Client: The target is a bacterial PIN domain-containing protein: MYTLDTNAIIYYLNGDKDAVQFLNKILARPVTLYVSAMVEIELFSSKNVSQIELSNIEAILETTFNVPIDSRVARLAAKLRRDFNIKIPDSAIAATALLTNTTLITRNDKDFRKIPDLKLERI

The starting nanobody, numbered sequentially along its chain, is: QVQLQESGGGLVQPGGSLRLSCAASGSISSFARLGWYRQPPGKQREWVATILRSGLIRYADSVKGRFAISRDNAKNTVYLQMNDLKPEDTAVYYCNAFSRRGHSWGQGTQVTVSS

Folding the sequences together gives this model.
């Protein structure tokens, strides 16, 4: 079971070989992929994204389960931000991975490594 | 649940070509992704190629430049054109279709590349 960071999805869409191989490999198995609502905000916030790129994002997100940022997620994210000096988007994504008990898939794992109970896989 | 059936496998010499077909029992146009996987003898199933509903295509490095995935929505069929085949391409080839409602797999078709 996994939680996807925004950059994992962006690298897949951009054709990065490691991201493409990893995501398509895990989809060969009956695994659950979680995506924080924060990741959706970041993906759909790009100002110059084409309709083709939006369609690509939507097709990827259909393969995932959206996790809302409810009070439980928000308060854990606030604690992570306070305890480990992590920016709000990353703290929400990390809180999602912790509450789903999943491994967070990311390219940029430096700040996430500060969180002792967070399982990480760098792509 | 959509049923998938592969065909077009067989025995071919190195450097040869085959075209695999995957016929669906229903519409393929709504699936978020369509793809091909293969299982070499004694190995785990590995990813080969993917086509998203948007038309975005991705290939495994081992087949890039030699294989081409395509689809025909009117015929509800996914294709894999395999060129310049090598002995390491020997495998059972499976197509799959993925939507919000789940993952469908075909039964597989054997491809054997041998002198």
């Amino acid at each position: 079971m996994y939680t996807l960071d925004t950059n994992a999805i962006i690298y897949y869409l951009n054709g990065d070989k490691d991201a493409v191989q990893f995501l398509n490999k895990i989809l060969a198995r009956p695994v659950t992929l979680y995506v924080s609502a924060m990741v959706e905000i970041e993906l759909f916030s790009s100002k110059n994204v084409s309709q083709i790129e939006l369609s690509n994002i939507e097709a990827i997100l259909e393969t995932t389960f959206n996790v809302p940022i409810d009070s439980r997620v928000a308060r854990l994210a606030a604690k992570l931000r306070r305890d480990f000096n992590i920016k709000i988007p990353d703290s929400a994504i990390a809180a999602t991975a912790l509450l789903t008990n999943t491994t967070l898939i990311t390219r940029n794992d430096k700040d996430f490594r500060k969180i002792p109970d967070l399982k990480l896989e760098r792509i | 649940q959509v049923q998938l059936q592969e065909s077009g496998g067989g025995l071919v010499q190195p450097g040869g070509s085959l075209r695999l077909s995957c016929a669906a029992s229903g519409s393929i146009s709504s699936f978020a992704r369509l793809g091909w996987y293969r299982q070499p003898p004694g190995k785990q199933r590995e990813w080969v190629a993917t086509i998203l509903r948007s038309g975005l295509i991705r290939y495994a490095d081992s087949v890039k430049g030699r294989f081409a995935i395509s689809r025909d929505n009117a015929k509800n069929t996914v294709y894999l054109q395999m060129n310049d085949l090598k002995p390491e391409d020997t495998a059972v080839y499976y197509c799959n279709a993925f939507s919000r409602r789940g993952h469908s797999w075909g039964q597989g078709t054997q491809v054997t590349v041998s002198s």

Consultant: All structures and outcomes here are model predictions, untested by experiment.

Client: Is binding preserved in the Arg53Ser variant?

Consultant: Preserved and improved, the predictions say. The binder's CDR2 gives up a salt bridge to target Glu62, and serine only grazes that helix. Meanwhile, binder Arg100 gains a hydrogen bond to the target's Leu61 backbone and packing against Thr63 and Thr64. The smaller residue may let CDR3 settle closer. This becomes the parent.

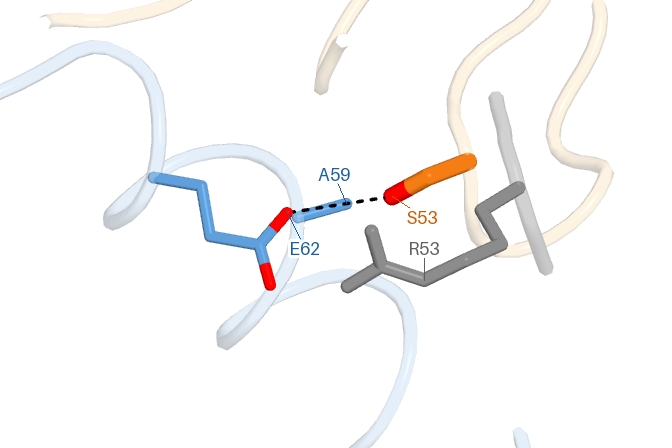
Arg53Ser beside target Ala59 and Glu62, with the old side chain gray, the new orange and target residues blue. Here and below, any dashes link polar atoms that lie close in one sampled model; a bond that most other predictions lack is treated as absent in the text.

Client: Would Phe98Tyr/Arg100His/His103Phe lose grip on the target?

Consultant: No, its predicted grip stays about the same. In CDR3, His100 lacks arginine's hydrogen bonds to the target's Leu61 and Thr64 backbone. However, Tyr98 bonds to the backbone of target Val31, and Phe103 spreads across target Ala28 to Pro30, so gains may offset losses. The parent stays.

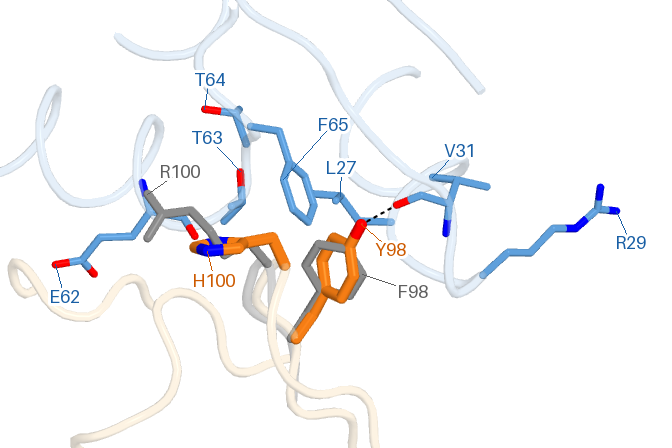
Arg100His and Phe98Tyr with target Val31, Glu62 and Phe65.

Client: Would Ser53Tyr be worth keeping?

Consultant: No, predicted binding declines sharply. Tyrosine rests against target Ala59, but binder Arg100 loses its packing on target Thr63 and Thr64. Those contacts are also missing with arginine at 53, suggesting that bulk here keeps CDR3 from seating.

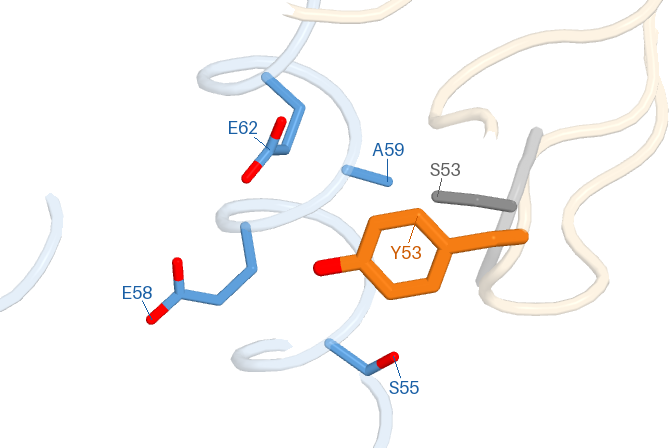
Ser53Tyr beside target Ala59 and Glu62.

Client: Is binding preserved with Arg100Tyr?

Consultant: No, it's predicted to fall greatly, and no reliable pose emerges. Arginine lies along target Glu62 to Phe65 and hydrogen-bonds to the backbone there. A rigid ring probably cannot reproduce its flexible reach and multiple donors.

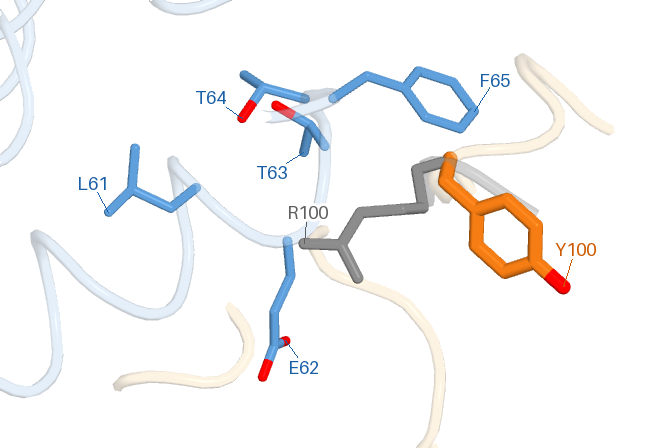
Arg100Tyr laid onto the parent's pose, beside target Leu61 to Phe65.

Client: Would Leu56Glu lose grip?

Consultant: Yes, its modelled grip loosens drastically. The CDR2 leucine sits against target Asn56. Putting a charge there may carry a desolvation cost, but the variant cannot be placed confidently enough to tell.

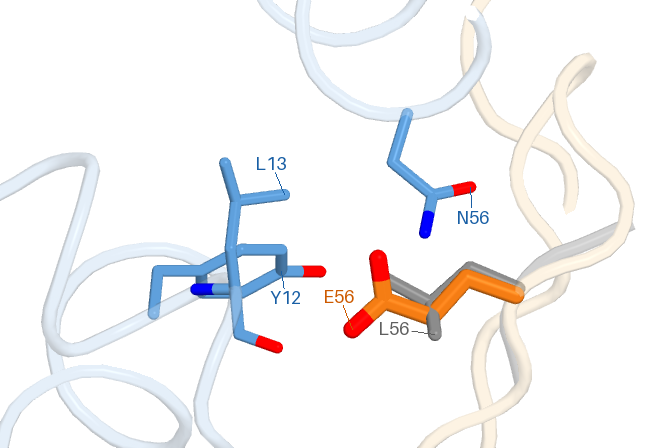
Leu56Glu laid onto the parent's pose, near target Tyr12, Leu13 and Asn56.

Client: Would Arg33Met/Ser99Asn/Arg101Tyr be worth adopting?

Consultant: Yes, computed binding improves. In CDR1, Met33 gives up a hydrogen bond to target Asn24 but packs against Tyr12 and Thr63 as well as Leu27. Binder Tyr101 reaches target Phe65, where arginine had no stable contact, while Asn99 stays marginal. Better hydrophobic packing plausibly helps, though no single edit can take the credit. All three enter the parent.

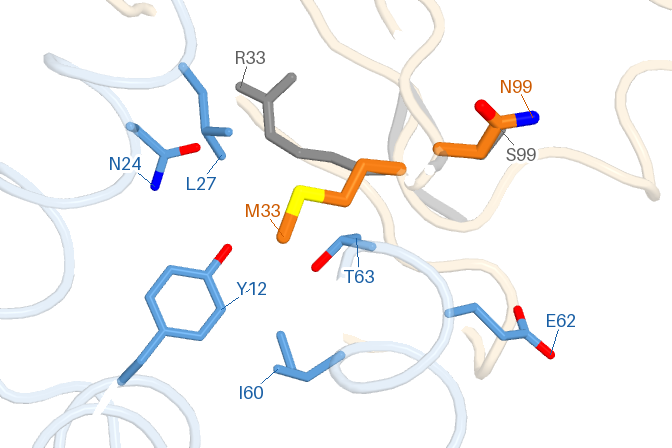
Arg33Met and Ser99Asn with target Tyr12, Asn24, Leu27 and Thr63.

Client: Does binding survive Ala32Val/Ser54Phe/Leu56Ile?

Consultant: No, it's predicted to drop steeply, leaving no dependable pose. The parent's Ala32 touches target Glu62, its Ser54 hydrogen-bonds to target Asn56, and its Leu56 meets target Leu13 and Asn56. Added bulk or branching may crowd this surface, but the culprit is unclear.

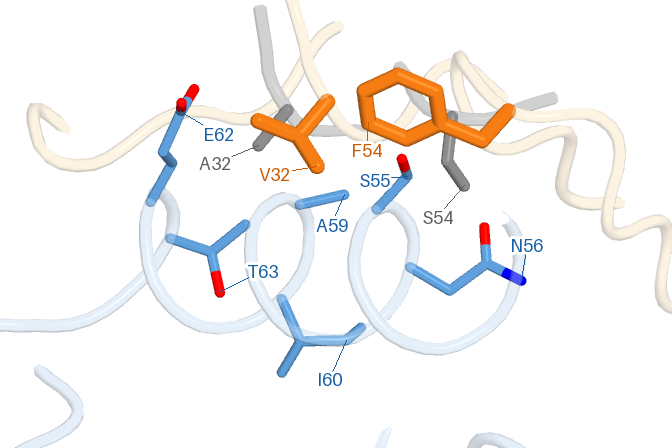
Ser54Phe and Ala32Val near target Ser55, Asn56 and Glu62.

Client: Would Leu56Gly/Arg100Lys loosen the hold?

Consultant: Yes, greatly, in the model. Glycine hardly reaches target Asn56. Lysine still lies along target Thr63 to Phe65 but loses the backbone hydrogen bonds, hinting that positive charge alone is insufficient. Either edit could be responsible.

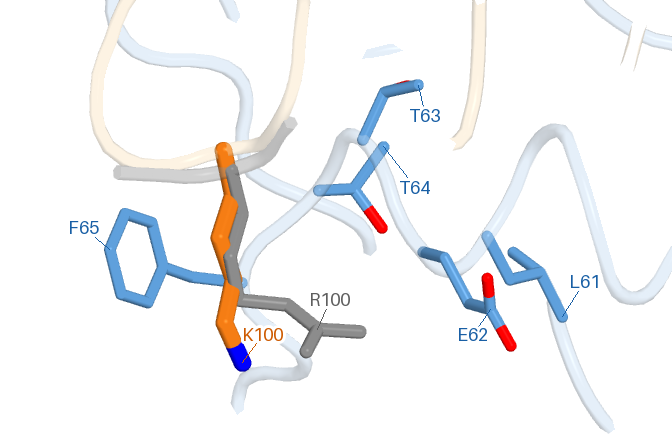
Arg100Lys beside target Leu61 to Phe65.

Client: Is Arg58Met/Arg100Leu worth keeping?

Consultant: No, expected binding declines severely. Met58 in CDR2 cannot replace arginine's hydrogen bonds to the target's Tyr12 and Leu13 backbone. Leu100 keeps the main-chain bond to target Glu62 but loses those to Leu61 and Thr64, as expected of a side chain without donors.

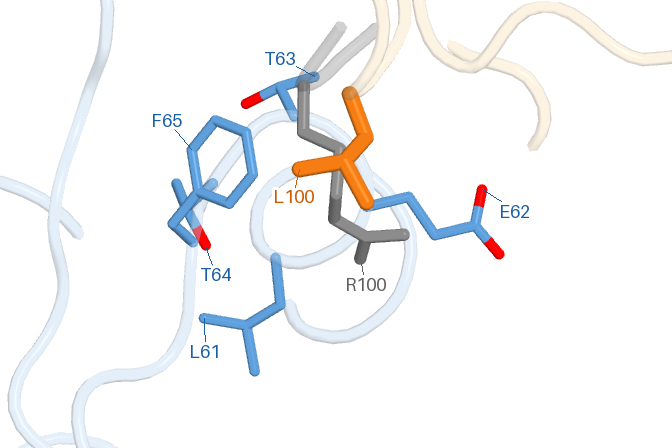
Arg100Leu beside target Leu61 to Phe65.

Client: Is binding preserved in Leu52Tyr/His103Trp?

Consultant: No, the prediction is weaker binding. Tyr52 keeps leucine's contacts with target Ala59 and Ile60 and adds a hydrogen bond to Tyr12. Trp103 rests on target Arg29 and Pro30 but forfeits histidine's bonds to the Leu27 and Arg29 backbone. That loss may outweigh the gain.

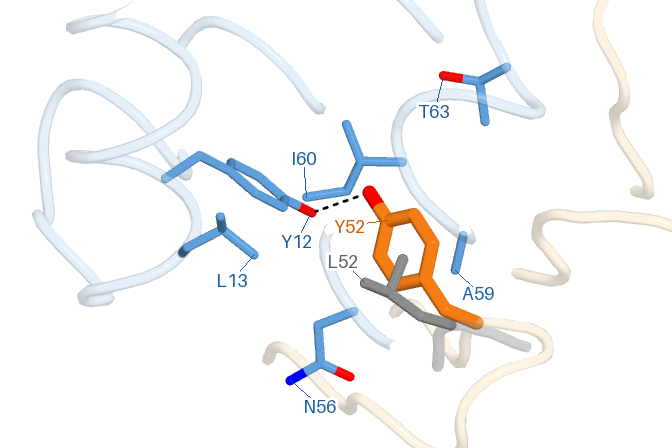
Leu52Tyr with target Tyr12, Ala59 and Ile60.

Client: Would Thr50His/Tyr101Ile lose grip?

Consultant: Yes, its computed grip loosens markedly. His50 hydrogen-bonds to target Tyr12 as well as Asn24, yet binder Trp47 loses its bond to Asn24, and binder His103 its bond to target Arg29. Ile101 lets go of target Phe65. The larger histidine may push the binder out of position.

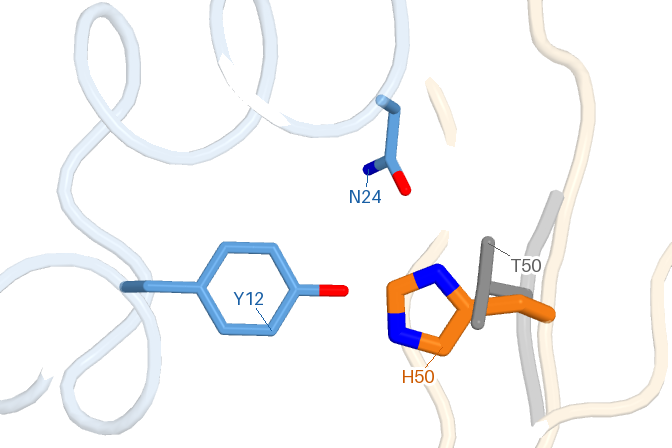
Thr50His with target Tyr12 and Asn24.

Client: Would Arg58Met/Tyr101Ile be worth adopting?

Consultant: Not especially; predicted binding barely changes, so the parent stays. Met58 packs against target Tyr12 and Val20, perhaps compensating for its lost backbone bonds, and Ile101 again misses target Phe65. Since this pair is tolerated, Arg100Leu and Thr50His are the likelier causes of the earlier drops.

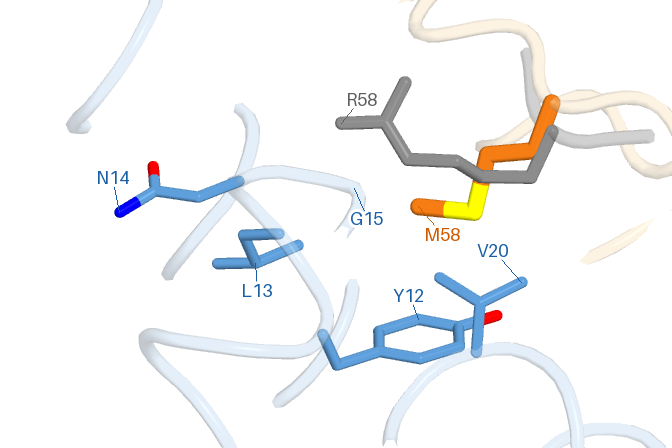
Arg58Met near target Tyr12, Leu13 and Val20.

Client: Is binding preserved with Ser54Leu/Leu56Ala/Phe98Ile?

Consultant: No, it's predicted to be far weaker, with no trustworthy pose to explain why. The edits remove the hydroxyl by target Asn56, shorten a leucine touching that same residue, and replace a ring that covers target Leu27, Val31 and Thr63.

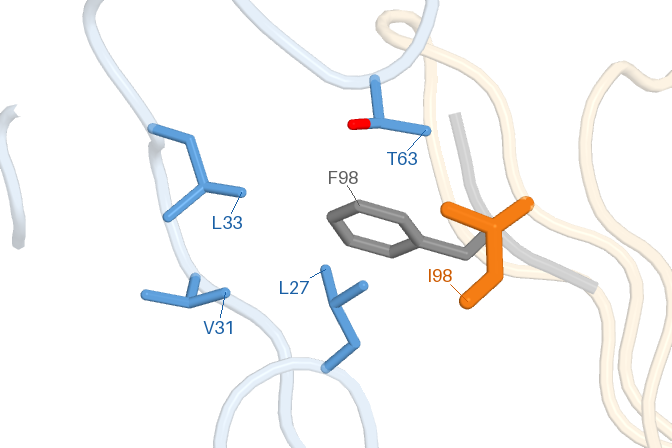
Phe98Ile with target Leu27, Val31 and Thr63.

Client: Would Ser54Asn/Asn99Ser/Tyr101Ala weaken the grip?

Consultant: Yes, the modelled grip loosens. Asn54 adds hydrogen bonds to target Ser55, but Ser99 and Ala101 make no lasting contact, and binder Arg100 loses its main-chain bond to target Glu62. Extra bonds in CDR2 apparently cannot make up for a less settled CDR3.

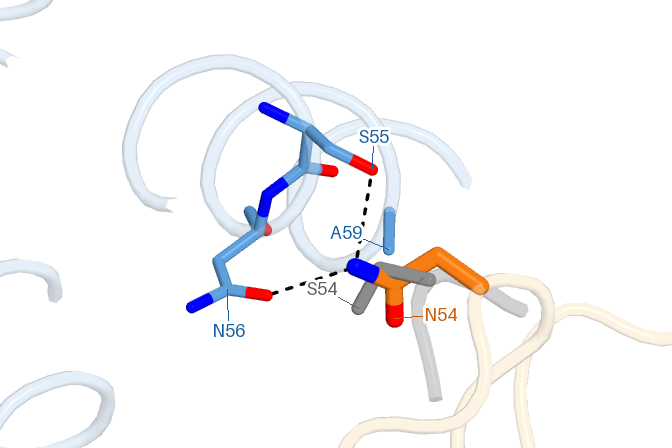
Ser54Asn with target Ser55, Asn56 and Ala59.

Client: Is Phe98Leu/Gly102Glu worth keeping?

Consultant: Yes, predicted binding improves, and this becomes the parent. Leu98 retains target Leu27 and Thr63 but loses Val31, while Glu102, like glycine, has no persistent partner on the target. The contacts don't explain the gain.

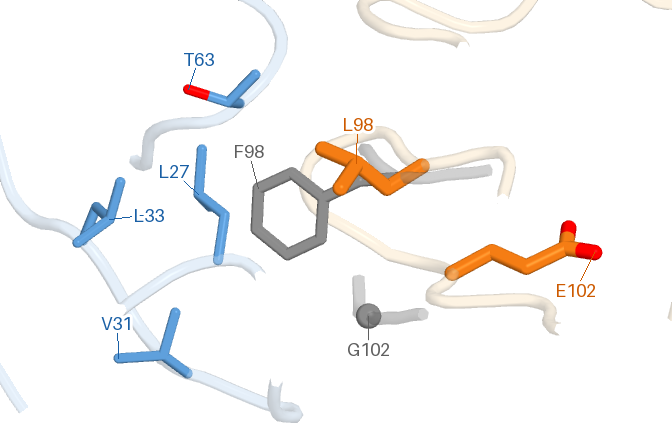
Phe98Leu and Gly102Glu with target Leu27, Val31 and Thr63.

Client: Is binding preserved in Met33Ile/Leu98Tyr?

Consultant: No, it's reduced in the predictions. Both parent residues touch target Leu27 and Thr63, whereas Ile33 keeps only Thr63 and Tyr98 only Leu27. Side-chain shape seems to matter on this patch.

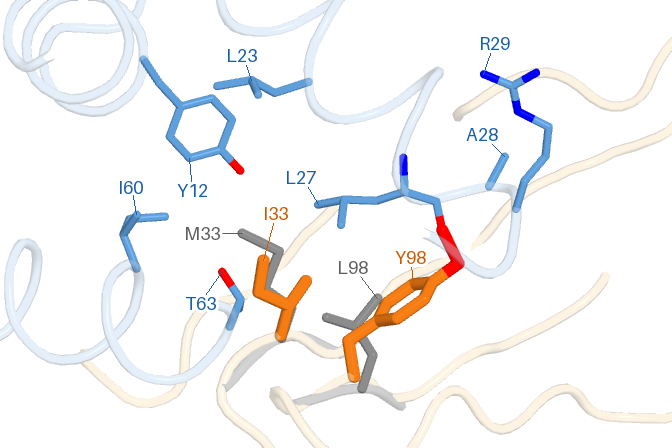
Met33Ile and Leu98Tyr with target Leu27 and Thr63.

Client: Which design comes out best?

Consultant: The one carrying Arg33Met/Arg53Ser/Phe98Leu/Ser99Asn/Arg101Tyr/Gly102Glu. It has a confidently modelled interface and is predicted to bind far better than the start: QVQLQESGGGLVQPGGSLRLSCAASGSISSFAMLGWYRQPPGKQREWVATILSSGLIRYADSVKGRFAISRDNAKNTVYLQMNDLKPEDTAVYYCNALNRYEHSWGQGTQVTVSS

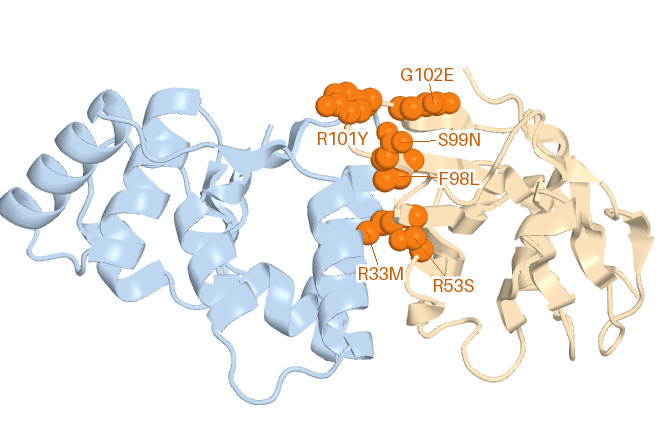
The final complex, target pale blue and binder pale orange, with side chains that differ from the start as orange spheres.

Client: What does this target want from a binder?

Consultant: The predictions favor arginine at binder position 100, bonding to the backbone of target Leu61 and Thr64, together with a small serine at 53. They favor nonpolar Met33 and Leu98 over target Leu27 and Thr63, Ser54 and Leu56 against target Asn56, Leu52 on target Ala59 and Ile60, compact Thr50 bonding to target Asn24, and His103 bonding to the target's Arg29 backbone. Framework Tyr37, Trp47 and Trp105 line the target's Val20 to Ala28 stretch, though no variant probes them.

They argue against bulk at binder 53 and probably 50, and against glutamate at 56. Replacing Arg100 is risky: only histidine, accompanied by other edits, holds level. A new hydrogen bond or salt bridge appears to be a poor trade when it costs CDR3 its contacts.